# A helical minibinder on the strands of an aldolase

The starting design was a 94-residue minibinder that laid its second and third helices across the β-strands of its target, fructose-bisphosphate aldolase from Rossellomorea.

Target sequence: MHISRGAVISYINDEEYKELSTEGLDHPSKNDFRKFTFTLNIEHSEDVIKRDITFPDDQVWKKTIDTIDGQKRYWVGKGNEQNNEDENVVTYYREFIFYSKGLTNKDIKKALNTIEFEVYIETEVGTPTEETYRVGDYIEVPSQSGH

Starting binder sequence: QEARRLSREELRELVREILRAFKRDAQEAFKILFQYRPRLTPRVFRALFEILFYLLARRAGGDGGDFDEDEMEFFLERLMRIYLYDLKARERRQ

The two are predicted to dock like this:
């Protein structure tokens, strides 16, 4: 089994900002918003007799971000996924833009670490694979190293 | 059933399509990559996945700017070396 995964928090560009509703915000700017991106690809080479993977839906992501301090912070999101049982590959992509003013990277990572994926894969032979992914564990911090 | 692998020219065109899609919408780039996965060798797929994620992380830094044609050709050359090695290794097994 091979797993490719990554998470990043980025700032948004001018085109993305133009499309956001900023009504009701106090002196909004582009830098008050960030984008979270998460992607996962799972490959397995053996015949699978059972595969159980539950992906978070939009409401899980929205609730997680809005619960950081009780303020509306989830703005807009999109994603796609592929989990066809007759295929040896599973893919998941999710992104969303959120209002980040007043939050630290630590606040955001702590919240995102409450989201877990469980991956259960059972083949005809061998021990079943059961793994848990915490989303916040994979977050790359932009330019925080100072290099 | 294993899908037919891309030719070298087809791989170059696909990588350009994916990287140009990334400039517009990262989701579109990953969607095309995932769609073509059966026609790529595992190492080429993983390398291209890593390149897309590197570009996401670089945007997150704010100062990198977009990649230009020179950098695109650098990514292409790296992917082509991996692909040719993988095809050669597969031939030795058969």
């Amino acid at each position: 089994m091979h797993i490719s995964r990554g998470a990043v928090i980025s700032y948004i560009n001018d085109e993305e900002y133009k499309e956001l509703s900023t009504e009701g915000l106090d002196h909004p700017s582009k830098n008050d918003f960030r984008k979270f991106t998460f992607t996962l690809n799972i490959e397995h080479s053996e015949d699978v007799i059972k595969r159980d993977i539950t992906f978070p839906d939009d409401q899980v992501w929205k609730k997680t971000i809005d619960t950081i301090d009780g303020q509306k912070r989830y703005w807009v999101g999109k994603g796609n996924e592929q989990n066809n049982e007759d295929e040896n590959v599973v893919t998941y992509y999710r992104e969303f833009i959120f209002y980040s003013k007043g939050l630290t990277n630590k606040d955001i990572k702590k919240a995102l670490n409450t989201i877990e994926f469980e991956v259960y894969i059972e083949t005809e032979v061998g021990t079943p694979t059961e793994e848990t992914y915490r989303v916040g564990d994979y977050i790359e911090v932009p330019s925080q190293s100072g290099h | 059933q294993e899908a037919r692998r891309l030719s070298r020219e087809e791989l170059r065109e696909l990588v350009r399509e994916i990287l140009r899609a990334f400039k517009r919408d990262a989701q579109e780039a990953f969607k095309i990559l995932f769609q073509y996965r059966p026609r790529l060798t595992p190492r080429v797929f993983r390398a291209l996945f890593e390149i897309l994620f590197y570009l996401l992380a670089r945007r997150a830094g704010g100062d990198g700017g977009d990649f230009d044609e020179d950098e695109m050709e650098f990514f292409l050359e790296r992917l082509m070396r991996i692909y040719l090695y993988d095809l050669k290794a597969r031939e030795r097994r058969q």

All structures and binding effects described here were computed, and none was measured.

From helix 2, binder Q27, F30, F34 and R37 covered a surface that included target K78, Y93, T39, T91 and V89. From helix 3, binder F45, R46, F49, F53, L56 and A60 lay along the target's N-terminal strand and the stretch from T37 to N41. Binder D25, in a loop, formed a salt bridge with target K78. Each trial made a substitution in the parent sequence, the best binder up to that point.

## Trial 1: R46Q

R46Q, in helix 3, was predicted to be neutral. The arginine had packed against target H2 and hydrogen-bonded to it. Glutamine kept the packing and bonded to target S4 instead, so one polar contact apparently stood in for another. The parent sequence retained arginine.

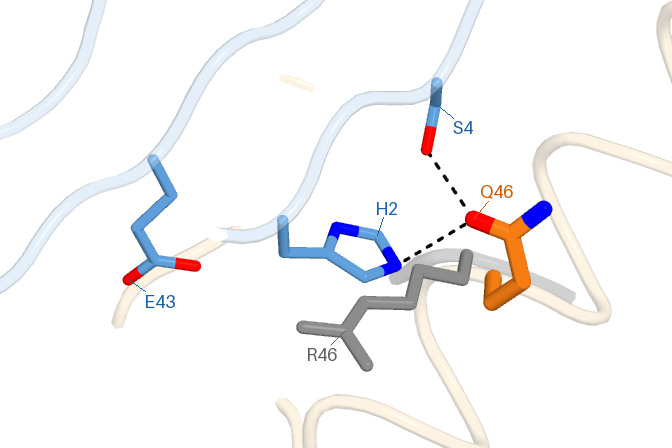
R46Q beside target H2, S4 and E43, with the old side chain in gray, the new one in orange and target residues in blue. These views use one predicted model apiece and draw its polar contacts as dashes; the text goes by what most predictions agree on, which may be fewer bonds.

## Trial 2: A57S

A neutral effect was predicted for A57S, also in helix 3. Alanine had only grazed target V8, whereas serine made a hydrogen bond to E140 in a target loop. Such a bond may merely replace those that both groups make with water. The serine was not kept.

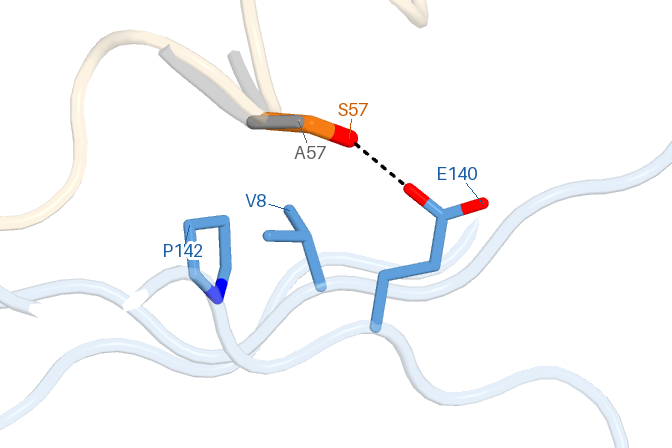
A57S with target V8, E140 and P142.

## Trial 3: L56W

L56W was predicted to be strongly deleterious. Leucine had rested on target T37 from helix 3, and with tryptophan the binder could no longer be placed reliably. There were thus no new contacts to inspect, but the large, rigid indole may not have fitted between helix and strand. Leucine stayed.

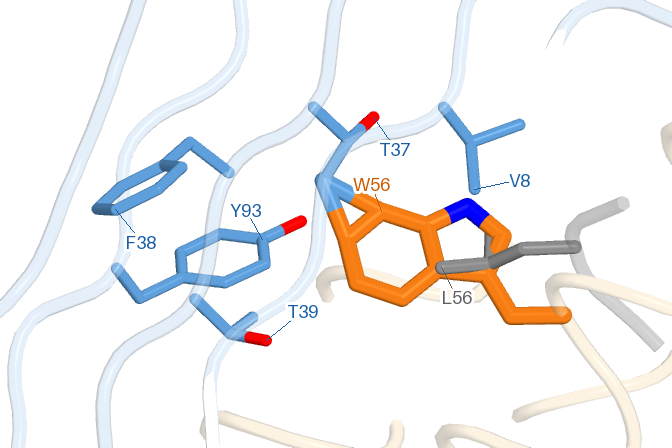
L56W with target V8, T37, F38, T39 and Y93.

## Trial 4: A60S

The prediction for A60S was neutral. Alanine, late in helix 3, had touched target S10 and P142, while serine lay against target Y11. Elsewhere, binder R37 moved from target V89 to E43, and binder R59 approached the like charge of target K35. The contacts seemed to shift without net gain, and the parent sequence stood.

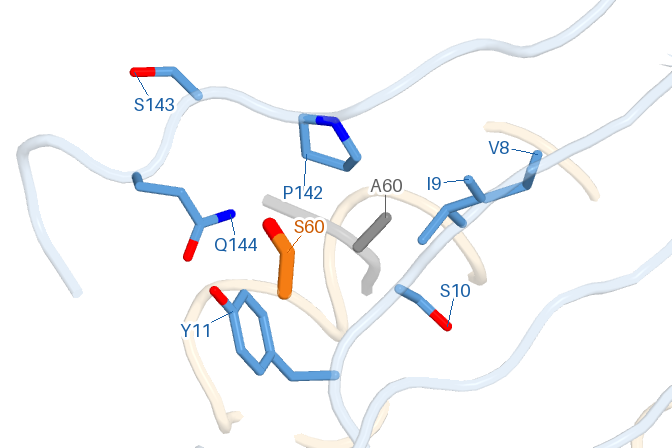
A60S near target V8, S10, Y11 and P142.

## Trial 5: A26S

In helix 2, A26S was predicted to be neutral. Serine turned alanine's faint contact with target Y93 into a hydrogen bond. As at position 57, the new bond perhaps only repaid the cost of taking a hydroxyl out of water, and it was not carried forward.

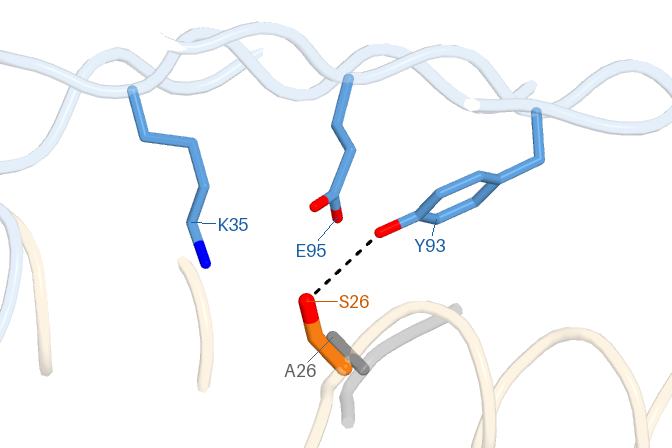
A26S with target K35, Y93 and E95.

## Trial 6: F53N

F53N was predicted to be strongly beneficial. The phenylalanine, in helix 3, had spread over target G6, A7, V8 and T39. Asparagine gave up that packing and hydrogen-bonded to T39. Meanwhile binder F49 extended its packing to target L40 and N41, and binder Q27 gained a hydrogen bond to target K78.

A plausible reading is that the ring had propped the helix away from the strands, while the smaller amide matched the threonine hydroxyl and let other residues settle. This variant became the parent sequence.

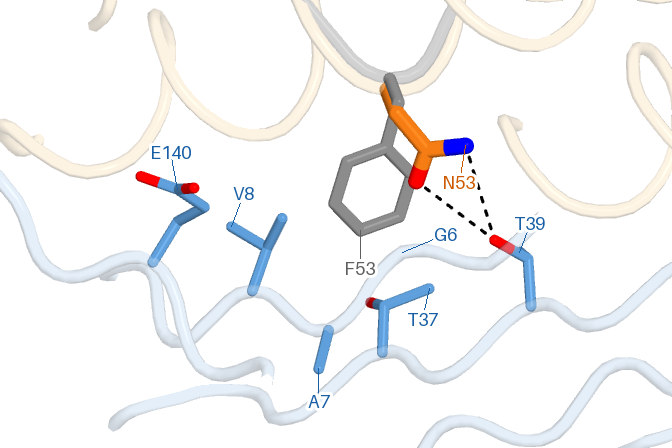
F53N among target G6, A7, V8, T37 and T39.

## Trial 7: F49E

A large deleterious effect was predicted for F49E. From helix 3, the phenylalanine had covered target S4, R5, T39, L40 and N41, and the glutamate variant had no dependable binding arrangement. A flexible carboxylate probably could not replace a broad nonpolar face lying across neighbouring strands. The parent sequence kept F49.

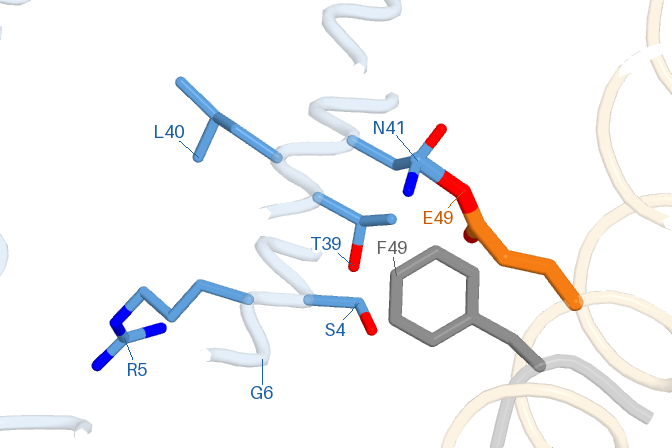
F49E with target S4, R5, T39, L40 and N41.

## Trial 8: Q27F

Q27F, in helix 2, was predicted to be beneficial. Glutamine had hydrogen-bonded to target K78 and N80 while packing on K78 and Y93. Phenylalanine lost those two bonds, packed against target K78, G79 and Y93, and preserved a backbone hydrogen bond with Y93. Binder F34 also gained packing on target Y93 and a backbone hydrogen bond with Q82, and binder R37 formed a salt bridge with target E87.

The lysine's hydrocarbon stem and the tyrosine ring apparently suited a nonpolar partner. Q27F joined F53N in the parent sequence.

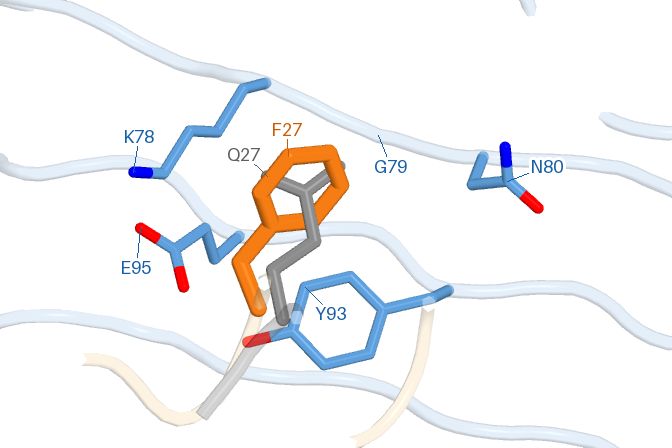
Q27F with target K78, G79, N80 and Y93.

## Trial 9: R46K

Although it conserved the charge, R46K was predicted to be deleterious. In this parent sequence, arginine packed on target H2 and formed a salt bridge with target E43. Lysine did neither and only brushed target S4, though binder A60 gained contact with target P142.

Arginine and the glutamine tolerated earlier both had flat end groups and both packed on H2, so shape may have mattered more than charge. Glutamine had, however, been tried in a different parent sequence. Arginine was retained.

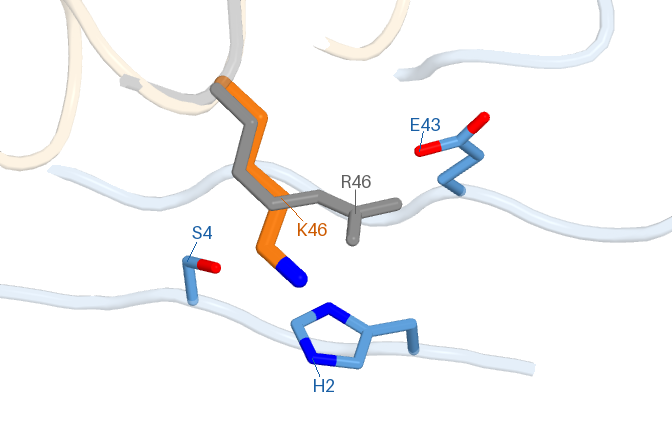
R46K with target H2, S4 and E43.

## Trial 10: F49Q

F49Q was predicted to be strongly deleterious. The ring's packing on target S4, T39, L40 and N41 gave way to a complex that could not be modelled with confidence. Because uncharged glutamine fared like glutamate, the likelier cause was loss of the large nonpolar surface, rather than the introduction of charge. The substitution was discarded.

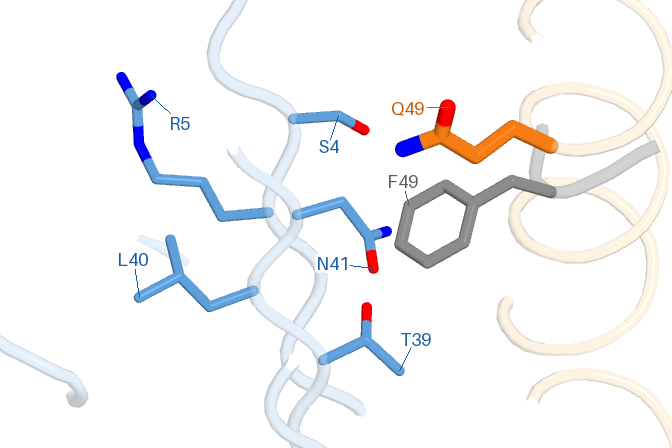
F49Q with target S4, R5, T39, L40 and N41.

## Trial 11: F30T

For F30T, in helix 2, the predicted effect was strongly deleterious. Phenylalanine had spanned target T39 and Y93, whereas threonine reached only Y93. A new contact between binder A60 and target P142 did not compensate. The short side chain probably left a gap in the interface, and its β-branching may also have weakened the helix. F30 remained.

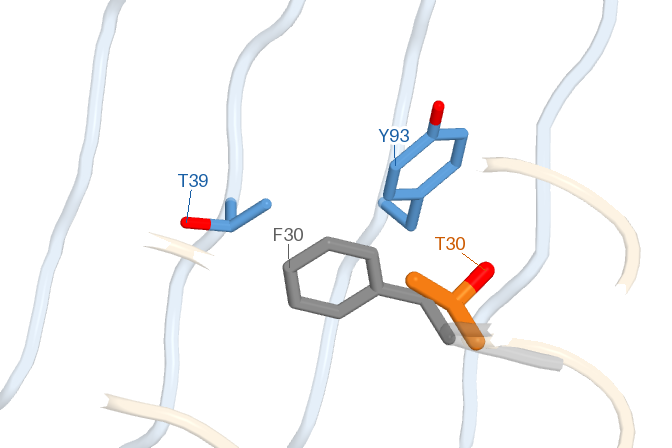
F30T with target T39 and Y93.

## Trial 12: F27A

F27A was predicted to be neutral. Alanine lost the contact with target G79 but still packed on target K78 and Y93 and kept the backbone hydrogen bond with Y93. The earlier gain at this position therefore seemed to owe little to the ring itself, and perhaps more to replacing a polar group. The parent sequence kept phenylalanine.

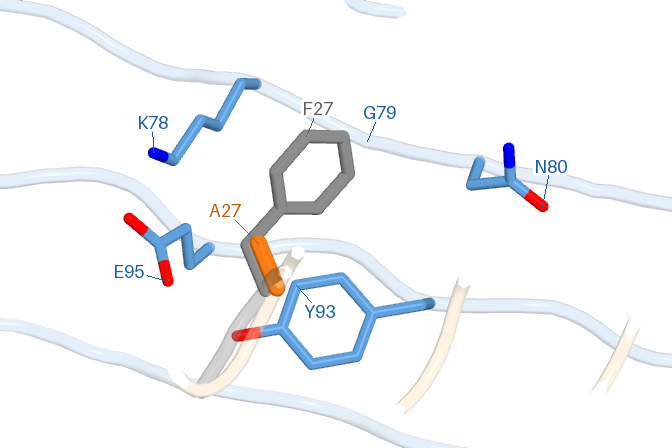
F27A with target K78, G79, N80 and Y93.

## Trial 13: F27D

The prediction for F27D was deleterious. Aspartate retained the contacts with target K78 and Y93, lost G79 and added a hydrogen bond to target N80, while binder F34 lost its packing on Y93. No salt bridge formed with K78.

Both polar residues tried here bonded to N80, yet both fell behind phenylalanine, which alanine matched. This suggested that shielding a polar group from water cost more at this site than the bond returned. Aspartate was not adopted.

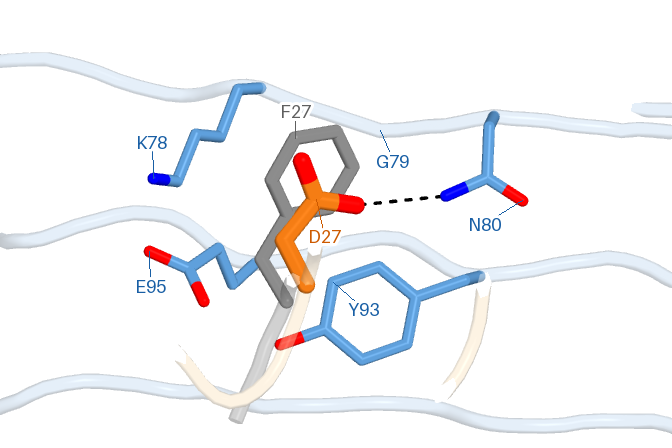
F27D with target K78, N80, Y93 and E95.

## Trial 14: F34M

F34M, in helix 2, was predicted to be beneficial. Phenylalanine had packed on target N80, T91 and Y93. Methionine left Y93, kept N80 and T91, and added packing on target E81 and Q82, preserving the backbone hydrogen bond with Q82. In helix 3, binder L56 and A60 both gained contact with target V8.

The flexible side chain may have followed the strand more closely than a rigid ring, allowing both helices to seat better. F34M entered the parent sequence.

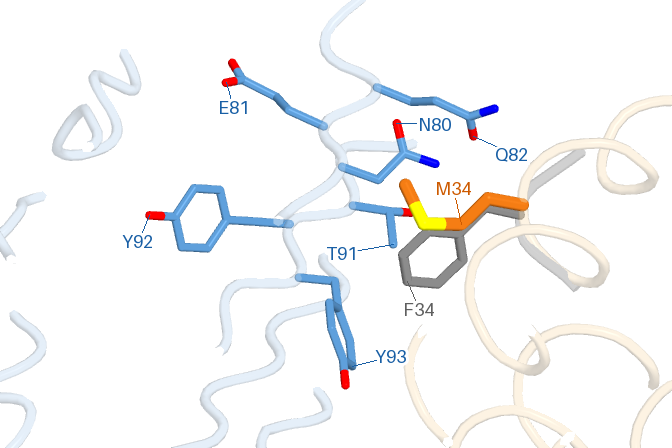
F34M with target N80, E81, Q82, T91 and Y93.

## Trial 15: Q1S

At the binder's N-terminus, Q1S was predicted to be neutral. Neither glutamine nor serine made lasting contact with the target, consistent with a position outside the interface. The parent sequence was unchanged.

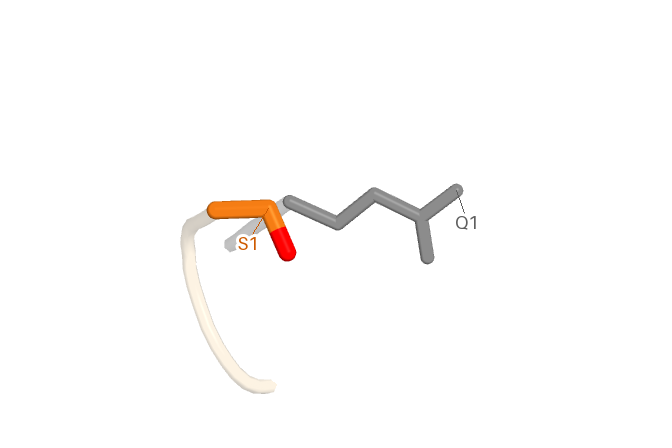
Q1S, with no target residue near enough to be drawn.

## The resulting design and the target's preferences

The best design carried Q27F/F34M/F53N. It was predicted to be a large improvement on the start, with a confidently modelled interface.

Final binder sequence: QEARRLSREELRELVREILRAFKRDAFEAFKILMQYRPRLTPRVFRALFEILNYLLARRAGGDGGDFDEDEMEFFLERLMRIYLYDLKARERRQ

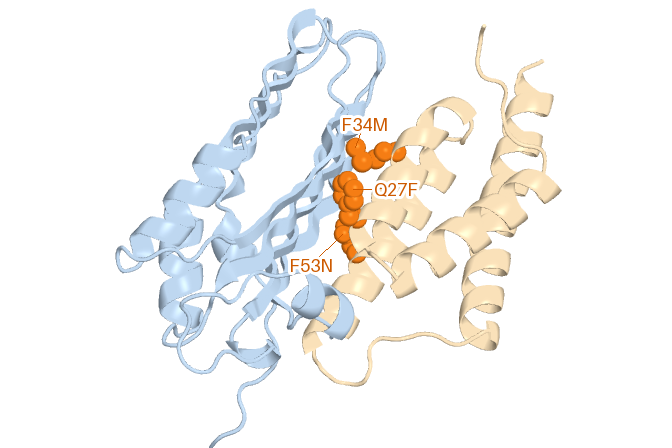
The whole final complex, with the target in pale blue, the binder in pale orange and the side chains that differ from the start as orange spheres.

The predictions favored broad nonpolar side chains at binder positions 30 and 49, where phenylalanines met on target T39, with F30 extending to target Y93 and F49 to target S4, L40, N41 and T91. Around them, they favored a nonpolar residue of either small or large size at 27, against target K78 and Y93, and flexible methionine at 34, along target N80 to Q82.

On helix 3, the preferences were for compact, polar asparagine at 53, bonded to target T39, leucine at 56, on target V8 and T37, and arginine at 46, engaging target H2 and E43. The final model also had binder D25 paired with target K78, binder R37 on target V89, binder F45 on target N41 and binder E50 bonded to target S4, but no trial tested those positions.

The predictions argued against polar replacements at 30 and 49, aromatic bulk at 53 and 56, aspartate at 27 and lysine at 46. Serines at 26, 57 and 60 brought no predicted gain, even where they added a hydrogen bond. Overall, this target appeared to reward side chains that fitted closely against its strands more than it rewarded extra bulk or extra polar contacts.